# Side-chain changes in a minibinder against an Acidovorax thioesterase domain-containing protein

The target is a thioesterase domain-containing protein from Acidovorax.

Target sequence: MNGGVIAAGFDAAFVLAGLGHYDSKVVVTLELSVKFLSLALVNESLAFQAHVVRSAKNFSFAEGFLYQAGTVPAQHLAIATAMVAPAR

Starting binder: QPRRRDEPFTVELRMEREPDKLILTLYDENGILLRAVADRRKGDRPVIARRRPGPSEAIIEVLLEFMAANFPDDDFGDVIVEVDPQ

Predicted structure:
Amino acid sequence: MNGGVIAAGFDAAFVLAGLGHYDSKVVVTLELSVKFLSLALVNESLAFQAHVVRSAKNFSFAEGFLYQAGTVPAQHLAIATAMVAPAR
Amino acid sequence: QPRRRDEPFTVELRMEREPDKLILTLYDENGILLRAVADRRKGDRPVIARRRPGPSEAIIEVLLEFMAANFPDDDFGDVIVEVDPQ
């Protein structure tokens, strides 16, 4: 699976976590870091999980991981961190 | 209203890809929020079904942008959003 698509999936997941966390209409990504640990298999069901780890008034630190959906999620195919902020 | 600072908000974006179909499912801690399906056999229009009250239009827009920007070769055509009432 293309590394750019993986990064875009994490970015979407982090923005979605930020939207839920801040109950805001607009959230922006200030920083995104991805580590590719294993090859994501072509035509596999994939899952991007993201959550806010630490929150401040104007931004949050979040982390996430990518795994193959429908299996025991013990194997991370990639991990990521981000800073997200509400932008009214 | 914003969530409390120390209460985690976790999401999972699941992506399932088949030859003629792309399925995105958005979960939170309460289960499925949304499911978006683009099916090439049905005229390349994503169908979005809300599973619960609460997802904002901003969340729907993030999902549609992700589909359009990251799978352009899947020929999703003109994207039309259809949202089921909750």

All structures and effects described here are computational predictions, and no binding has been measured.

## 1. Phe9Tyr and Arg50Ser

The starting design is the initial incumbent. Its Phe9, in the first strand, rests against target Ala17, Gly20 and His21, while its Arg50 makes no lasting contact. Following Phe9Tyr and Arg50Ser, predicted binding is essentially unaltered, and neither change is kept. Tyr9 meets the same residues and shows a backbone hydrogen bond to target Val52. The retained ring probably preserves the fit.

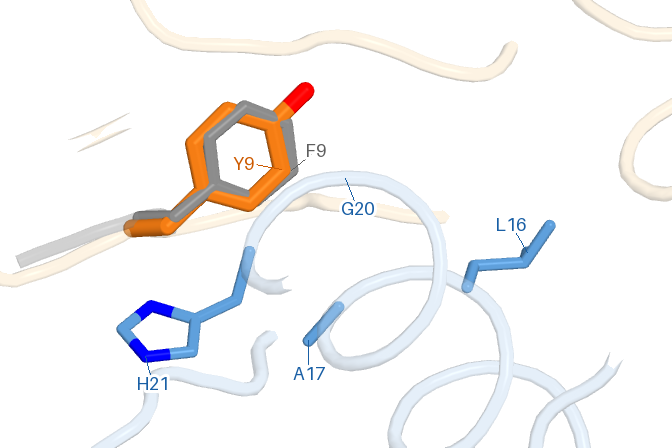
Phe9Tyr beside target Ala17, Gly20 and His21, with the old side chain gray, the new one orange and target residues blue. Throughout, dashed lines are the polar contacts of just the one model drawn; the description keeps to bonds found in a majority of the models.

## 2. Gln1Glu, Pro2Met and Phe66Ile

Binder Gln1 is free of the target, Pro2 grazes target Asp23, and helical Phe66 covers target Ala8, Gly9 and Ala12. Compared with the incumbent, this variant produces looser predicted binding and is discarded. Glu1 and Met2 find no partner, and Ile66 reaches only Ala12. Such small target residues leave a flat surface that plausibly suits a broad ring, although Phe66Ile is not isolated.

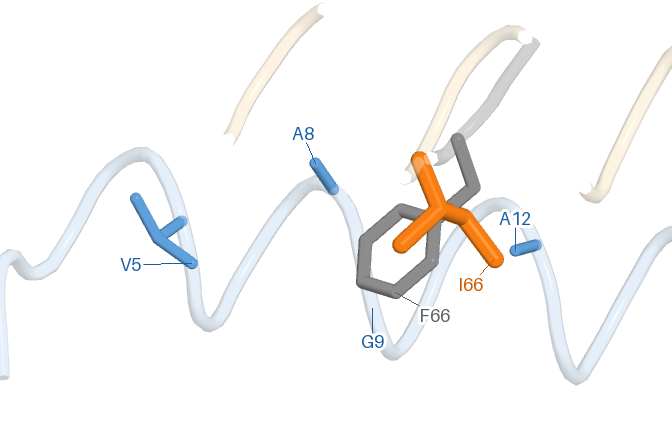
Phe66Ile near target Ala8, Gly9 and Ala12.

## 3. Glu7Asp, Met15Glu and Val62Ala

Binder Glu7 brushes target His21. Met15 lies against target Met1 and pairs its backbone with target Leu46, while helical Val62 contacts target Ala12 and Leu16. When these changes are modeled, the complex is greatly destabilized, and the incumbent stands. The variant cannot be placed reliably, so its contacts are unknown. A charge at a nonpolar site and a shortened hydrophobic side chain could each contribute.

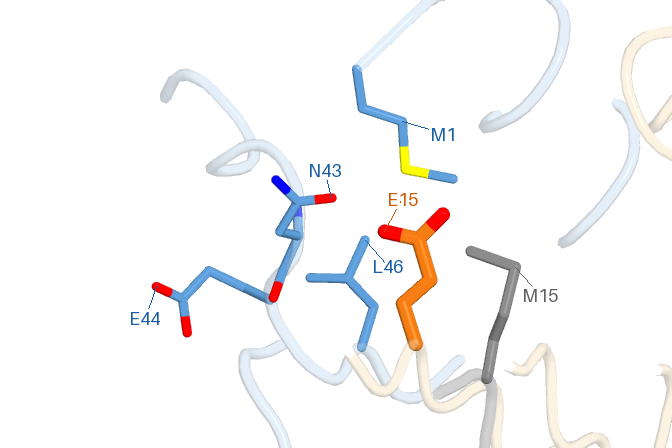
Met15Glu near target Met1 and Leu46, with the variant overlaid on the earlier pose.

## 4. Glu12Arg, Arg17Trp and Phe71Leu

Binder Glu12 lies against target Ala47 and Tyr67 and hydrogen bonds to Gln49 and Tyr67. Binder Arg17 skims target Asn43, and Phe71 has no target partner. Following these changes, predicted binding is reduced, and the variant is dropped.

Arg12 only grazes target Phe48, Gln49 and Tyr67, and Trp17 only grazes Met1 and Val42. Binder Met15 gains contact with target Phe48, and binder Glu16 a hydrogen bond to target Ser45. These gains may not offset losing the carboxylate, an acceptor well suited to amide and phenol donors.

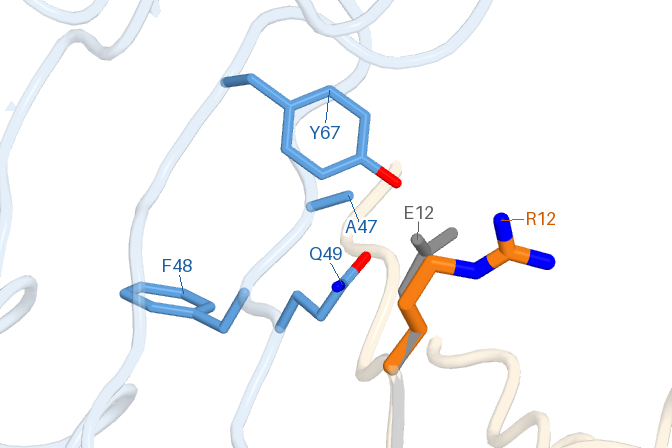
Glu12Arg near target Ala47, Gln49 and Tyr67.

## 5. Phe9Tyr

Here the only change is to binder Phe9, the ring over target Ala17, Gly20 and His21. Compared with the incumbent, Phe9Tyr produces equivalent predicted binding and is not adopted. Tyrosine keeps these contacts, but the Val52 bond of variant 1 is absent. The hydroxyl appears to add little.

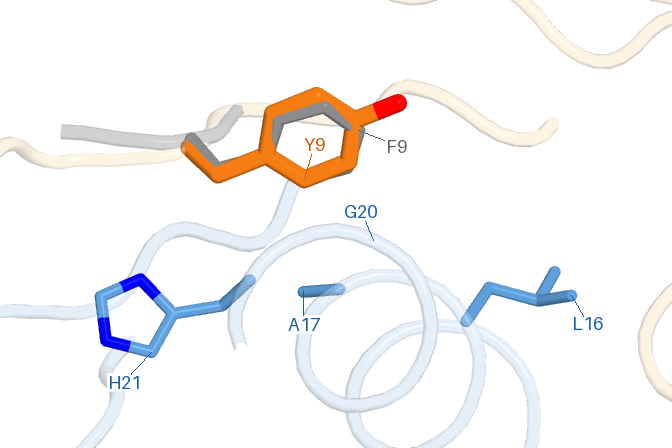
Phe9Tyr beside target Leu16, Ala17, Gly20 and His21.

## 6. Arg3Glu, Glu12Asn and Leu13Glu

Binder Arg3 leans on target His21, Glu12 hydrogen bonds to target Gln49 and Tyr67, and Leu13 pairs its backbone with target Phe48. When the three changes are modeled, the complex is severely destabilized, and they are rejected. No dependable pose emerges. Leu13Glu would bring a charge near the nonpolar face of the target helix, and the shorter Asn12 may miss the partners of Glu12, but their effects cannot be separated.

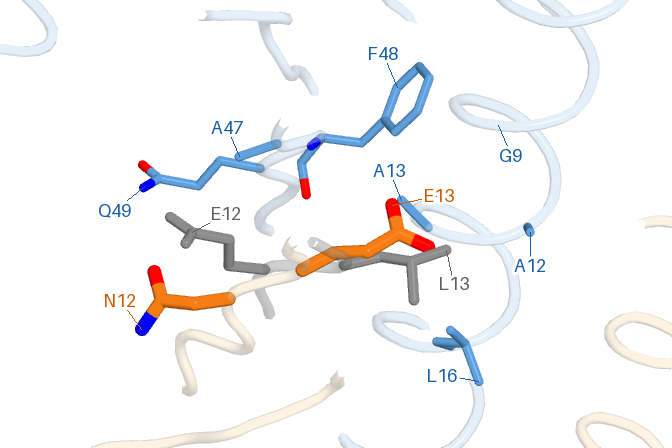
Leu13Glu and Glu12Asn near target Leu16, Phe48 and Gln49, with the variant overlaid on the earlier pose.

## 7. Asp44Gly, Ala58Ser and Ile59Thr

Binder Asp44 is a loop residue without target contact. In the binder helix, Ala58 meets target Leu19 and Lys25, and Ile59 meets target Leu16. Following these changes, predicted binding is about the same, and the incumbent remains. Ser58 and Thr59 preserve the contacts, and Ser58 adds a hydrogen bond to the Lys25 backbone. This end of the helix seems to tolerate small polar side chains.

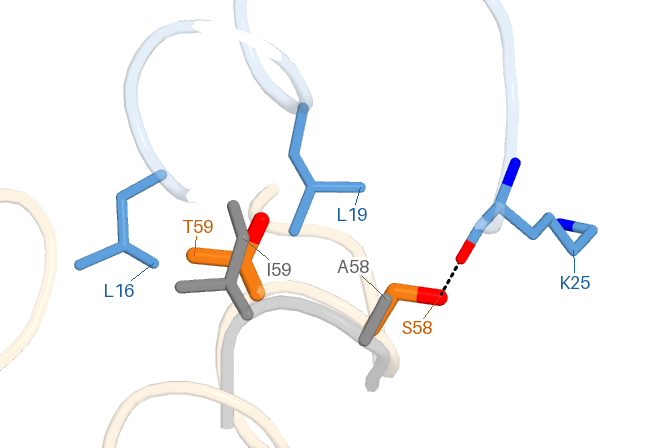
Ala58Ser and Ile59Thr near target Leu16, Leu19 and Lys25.

## 8. Glu7Phe and Leu13Asn

Binder Glu7 lightly touches target His21, and Leu13 is backbone-paired with target Phe48. Compared with the incumbent, this variant produces much looser predicted binding and is discarded. Its position on the target is unresolved. As in variant 6, residue 13 becomes polar, suggesting that its nonpolar character matters even though its hydrogen bonding uses the main chain. Asparagine also favors strands less than leucine does, though Glu7Phe may share responsibility.

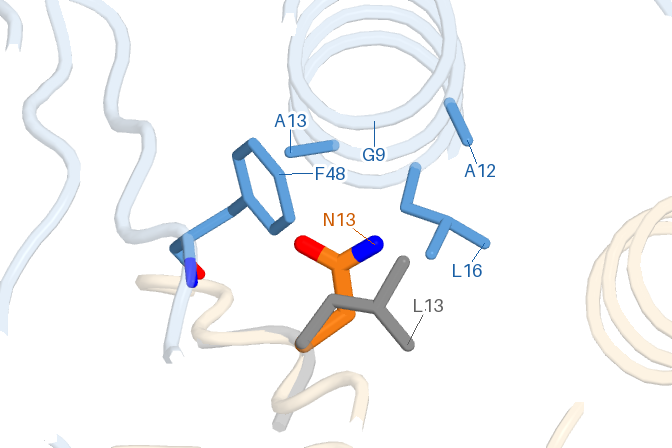
Leu13Asn near target Ala12, Ala13, Leu16 and Phe48.

## 9. Gln1Ser and Phe9Tyr

Binder Gln1 has no partner, whereas Phe9 sits on target Ala17, Gly20 and His21. When both changes are modeled, the complex is largely unaffected, and neither is retained. Ser1 stays unengaged and Tyr9 reproduces the ring contacts, consistent with either aromatic serving here.

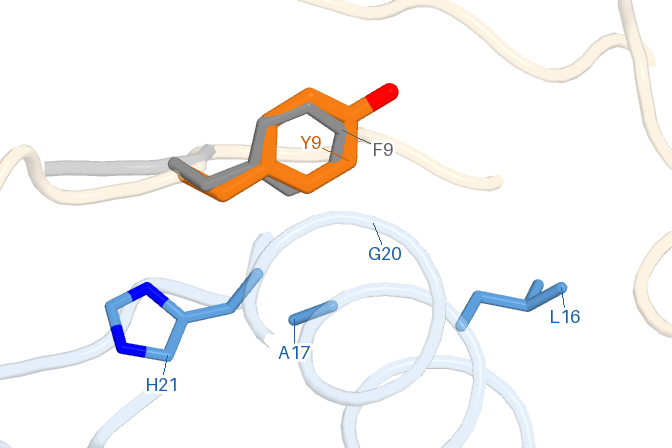
Phe9Tyr near target Ala17, Gly20 and His21.

## 10. Ala49Leu

Binder Ala49, in the fourth strand, does not engage the target. Following Ala49Leu, predicted binding is effectively unaltered, so alanine stays. Leu49 makes no target contact either, and the extra bulk is presumably accommodated away from the interface.

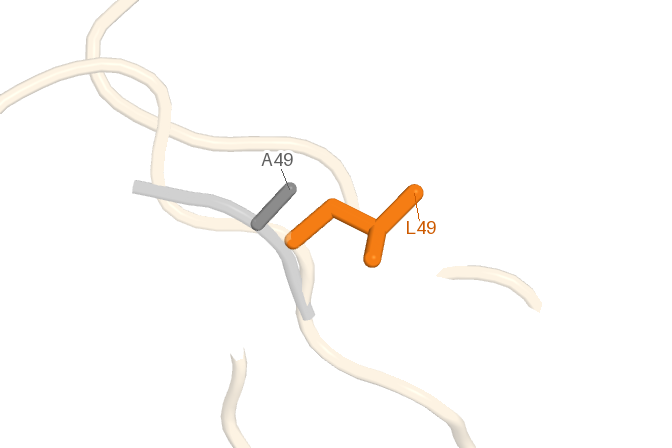
Ala49Leu, with no target residue near enough to draw.

## 11. Arg3Ile, Glu7Arg and Pro8Ile

In the binder's N-terminal loop, Arg3 contacts target His21, Glu7 brushes the same histidine, and Pro8 skims target Val52. Compared with the incumbent, the variant produces equivalent predicted binding and is set aside. Ile3 loses the histidine, Arg7 hydrogen bonds to it through its backbone, and Ile8 still only skims Val52. The loop seems able to trade contacts at little cost.

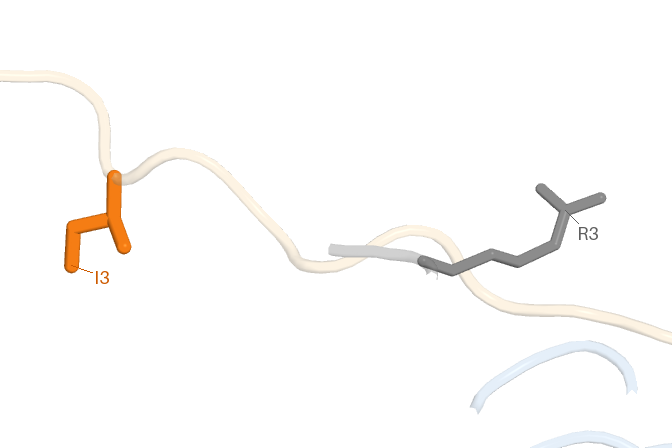
Arg3Ile, with the old binder overlaid on the new pose and no target residue near enough to draw.

## 12. Pro2Val, Arg3Lys and Phe9Tyr

Binder Pro2 grazes target Asp23, Arg3 meets target His21, and Phe9 covers target Ala17, Gly20 and His21. When these changes are modeled, the complex is essentially unaffected, and the incumbent holds. Val2 reaches target Tyr22, Lys3 disengages, and Tyr9 keeps the ring contacts and shows the backbone bond to target Val52. The Arg3 contact again looks dispensable.

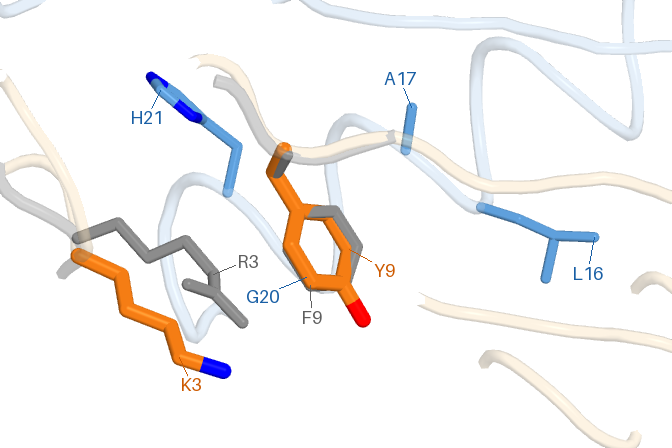
Phe9Tyr and Arg3Lys, with target Ala17, Gly20 and His21.

## 13. Arg4Pro and Arg14Val

Binder Arg4 has no persistent partner, and Arg14, in the first strand, lies against target Ala69. Following Arg4Pro and Arg14Val, predicted binding is enhanced, and this variant becomes the incumbent.

Pro4 settles against target Tyr22, while Val14 lightly touches target Leu46, Ala47 and Ala69. Proline may restrain the loop, and β-branched valine may favor the extended conformation needed for strand pairing. Neither change can be credited alone.

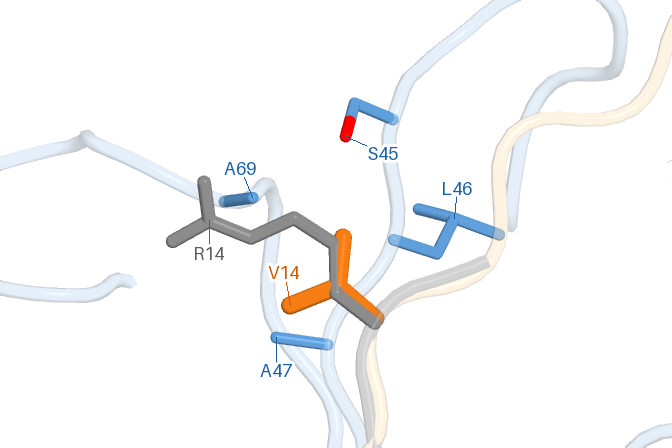
Arg14Val near target Leu46, Ala47 and Ala69.

## 14. Gln1Ser, Thr10Ser and Ile59Met

Binder Gln1 is unengaged, Thr10 contacts target Gln49 and His51, and Ile59 contacts target Leu16. Compared with the incumbent, this variant produces tighter predicted binding, and all three changes are carried forward.

Ser1 brushes target Lys57, Ser10 keeps the His51 contact, and Met59 spans target Leu16 and Leu19. Binder Leu63 also gains contact with Leu16, while binder Glu16 loses contact with target Ser45. Long, flexible methionine plausibly covers the leucines better, although it is not tested alone.

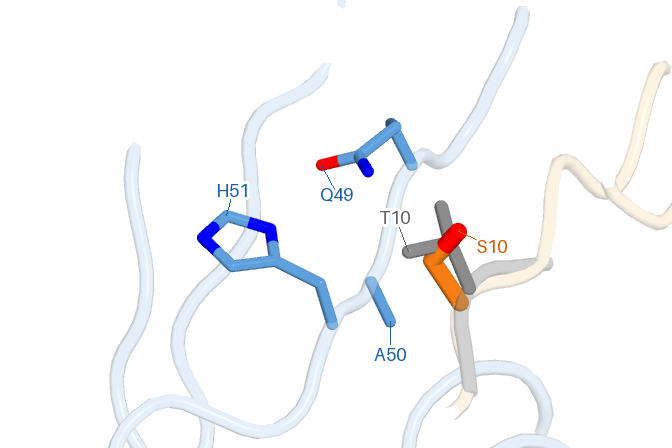
Thr10Ser beside target Gln49, Ala50 and His51.

## 15. Leu13Phe, Met15Leu and Leu63Val

Binder Leu13 and Met15 pair their backbones with target Phe48 and Leu46, respectively. Met15 also lies against target Met1 and Leu46, and binder Leu63 against target Leu16. When these changes are modeled, the complex is about as stable as before, and they are not kept.

The backbone bonds survive, and Phe13 reaches target Gly9, Ala12, Ala13, Leu16 and Phe48. Leu15 shifts its side-chain contact to Phe48, Val63 nearly loses Leu16, and binder Glu12 gains contact with target Gln49. Gains and losses may cancel, but the site evidently has room for a larger hydrophobe at 13.

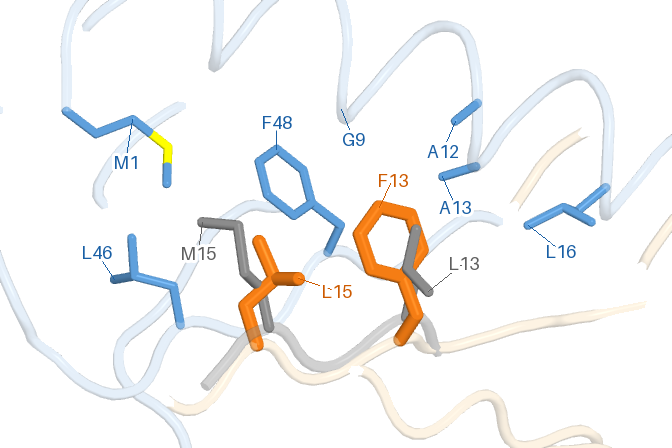
Leu13Phe and Met15Leu near target Met1, Ala12, Leu16, Leu46 and Phe48.

## 16. Pro55Val

Binder Pro55 lies in a loop just before the helix and has no target partner. Following Pro55Val, predicted binding is enhanced, and the variant becomes the incumbent. Val55 does not engage the target either, and binder Leu63 loses its contact with target Leu16. The contacts do not explain this gain, which may instead reflect a less constrained backbone.

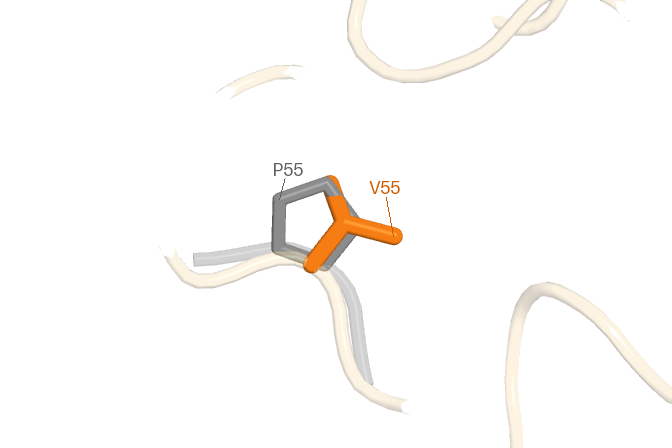
Pro55Val, with no target residue near enough to draw.

## 17. Ile48Ser and Met59Ile

Binder Ile48, in the fourth strand, makes no target contact, while Met59 spans target Leu16 and Leu19. Compared with the incumbent, this variant produces far looser predicted binding and is rejected. Ser48 remains unengaged and Ile59 touches both leucines, so the contacts offer no explanation. Because the starting design tolerates Ile59, a weakening of the binder's fold by Ser48 is plausible but unproven.

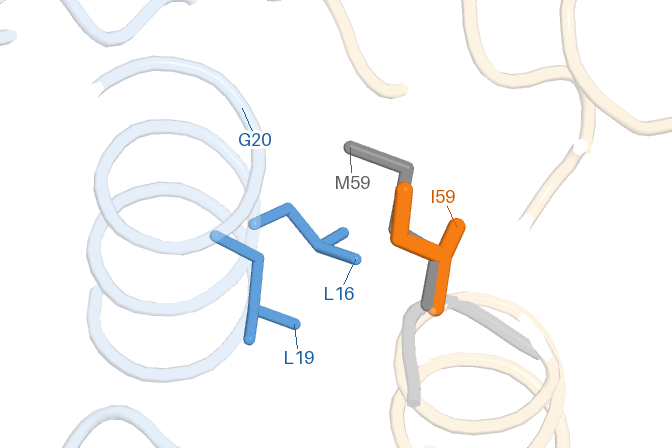
Met59Ile near target Leu16, Leu19 and Gly20.

## 18. Phe9Tyr

In the incumbent, Phe9 rests on target Ala17, Gly20 and His21 and forms a backbone hydrogen bond with target Val52. When Phe9Tyr is modeled, the complex is essentially unaffected, and phenylalanine stays. Tyrosine preserves all these interactions, and the Val52 bond evidently needs no hydroxyl.

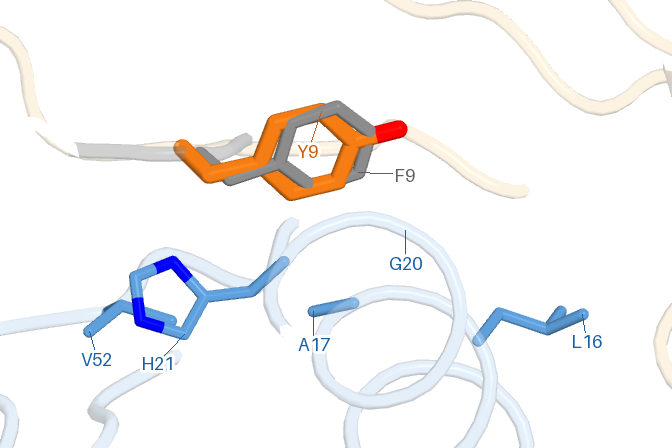
Phe9Tyr near target Ala17, Gly20, His21 and Val52.

## The resulting design and what the predictions favor

The best design is variant 16, carrying Gln1Ser, Arg4Pro, Thr10Ser, Arg14Val, Pro55Val and Ile59Met. Its predicted binding is far better than that of the starting design, and its interface is modeled with confidence.

Final binder: SPRPRDEPFSVELVMEREPDKLILTLYDENGILLRAVADRRKGDRPVIARRRPGVSEAMIEVLLEFMAANFPDDDFGDVIVEVDPQ

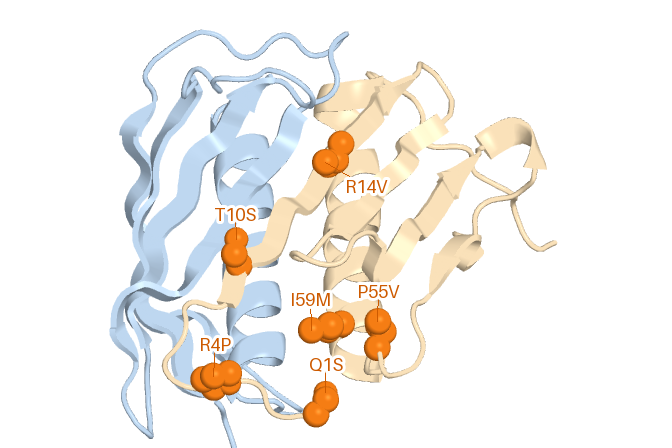
The final complex, with the target pale blue, the binder pale orange and side chains that differ from the start as orange spheres.

The predictions favor a binder that extends the target's sheet, pairing the backbones of Phe9, Val11, Leu13 and Met15 with target Val52, Ala50, Phe48 and Leu46. Position 9 suits either phenylalanine or tyrosine, and positions 11, 13 and 15 suit hydrophobic side chains. Between them, Ser10 and Glu12 hydrogen bond to target Gln49 and Tyr67, respectively, and valine is well accommodated at 14.

The binder also covers the target's nonpolar helix. Leu26, Met59 and Val62 gather around target Leu16, small Ala58 meets target Leu19, and the Phe66 ring lies over target Ala8, Gly9 and Ala12.

The predictions disfavor variants with polar residues at 13 or 15, replacements for Glu12, smaller side chains at 62 or 66, or serine in place of Ile48. Each of these cautions comes from combined changes, so none is established for a single residue.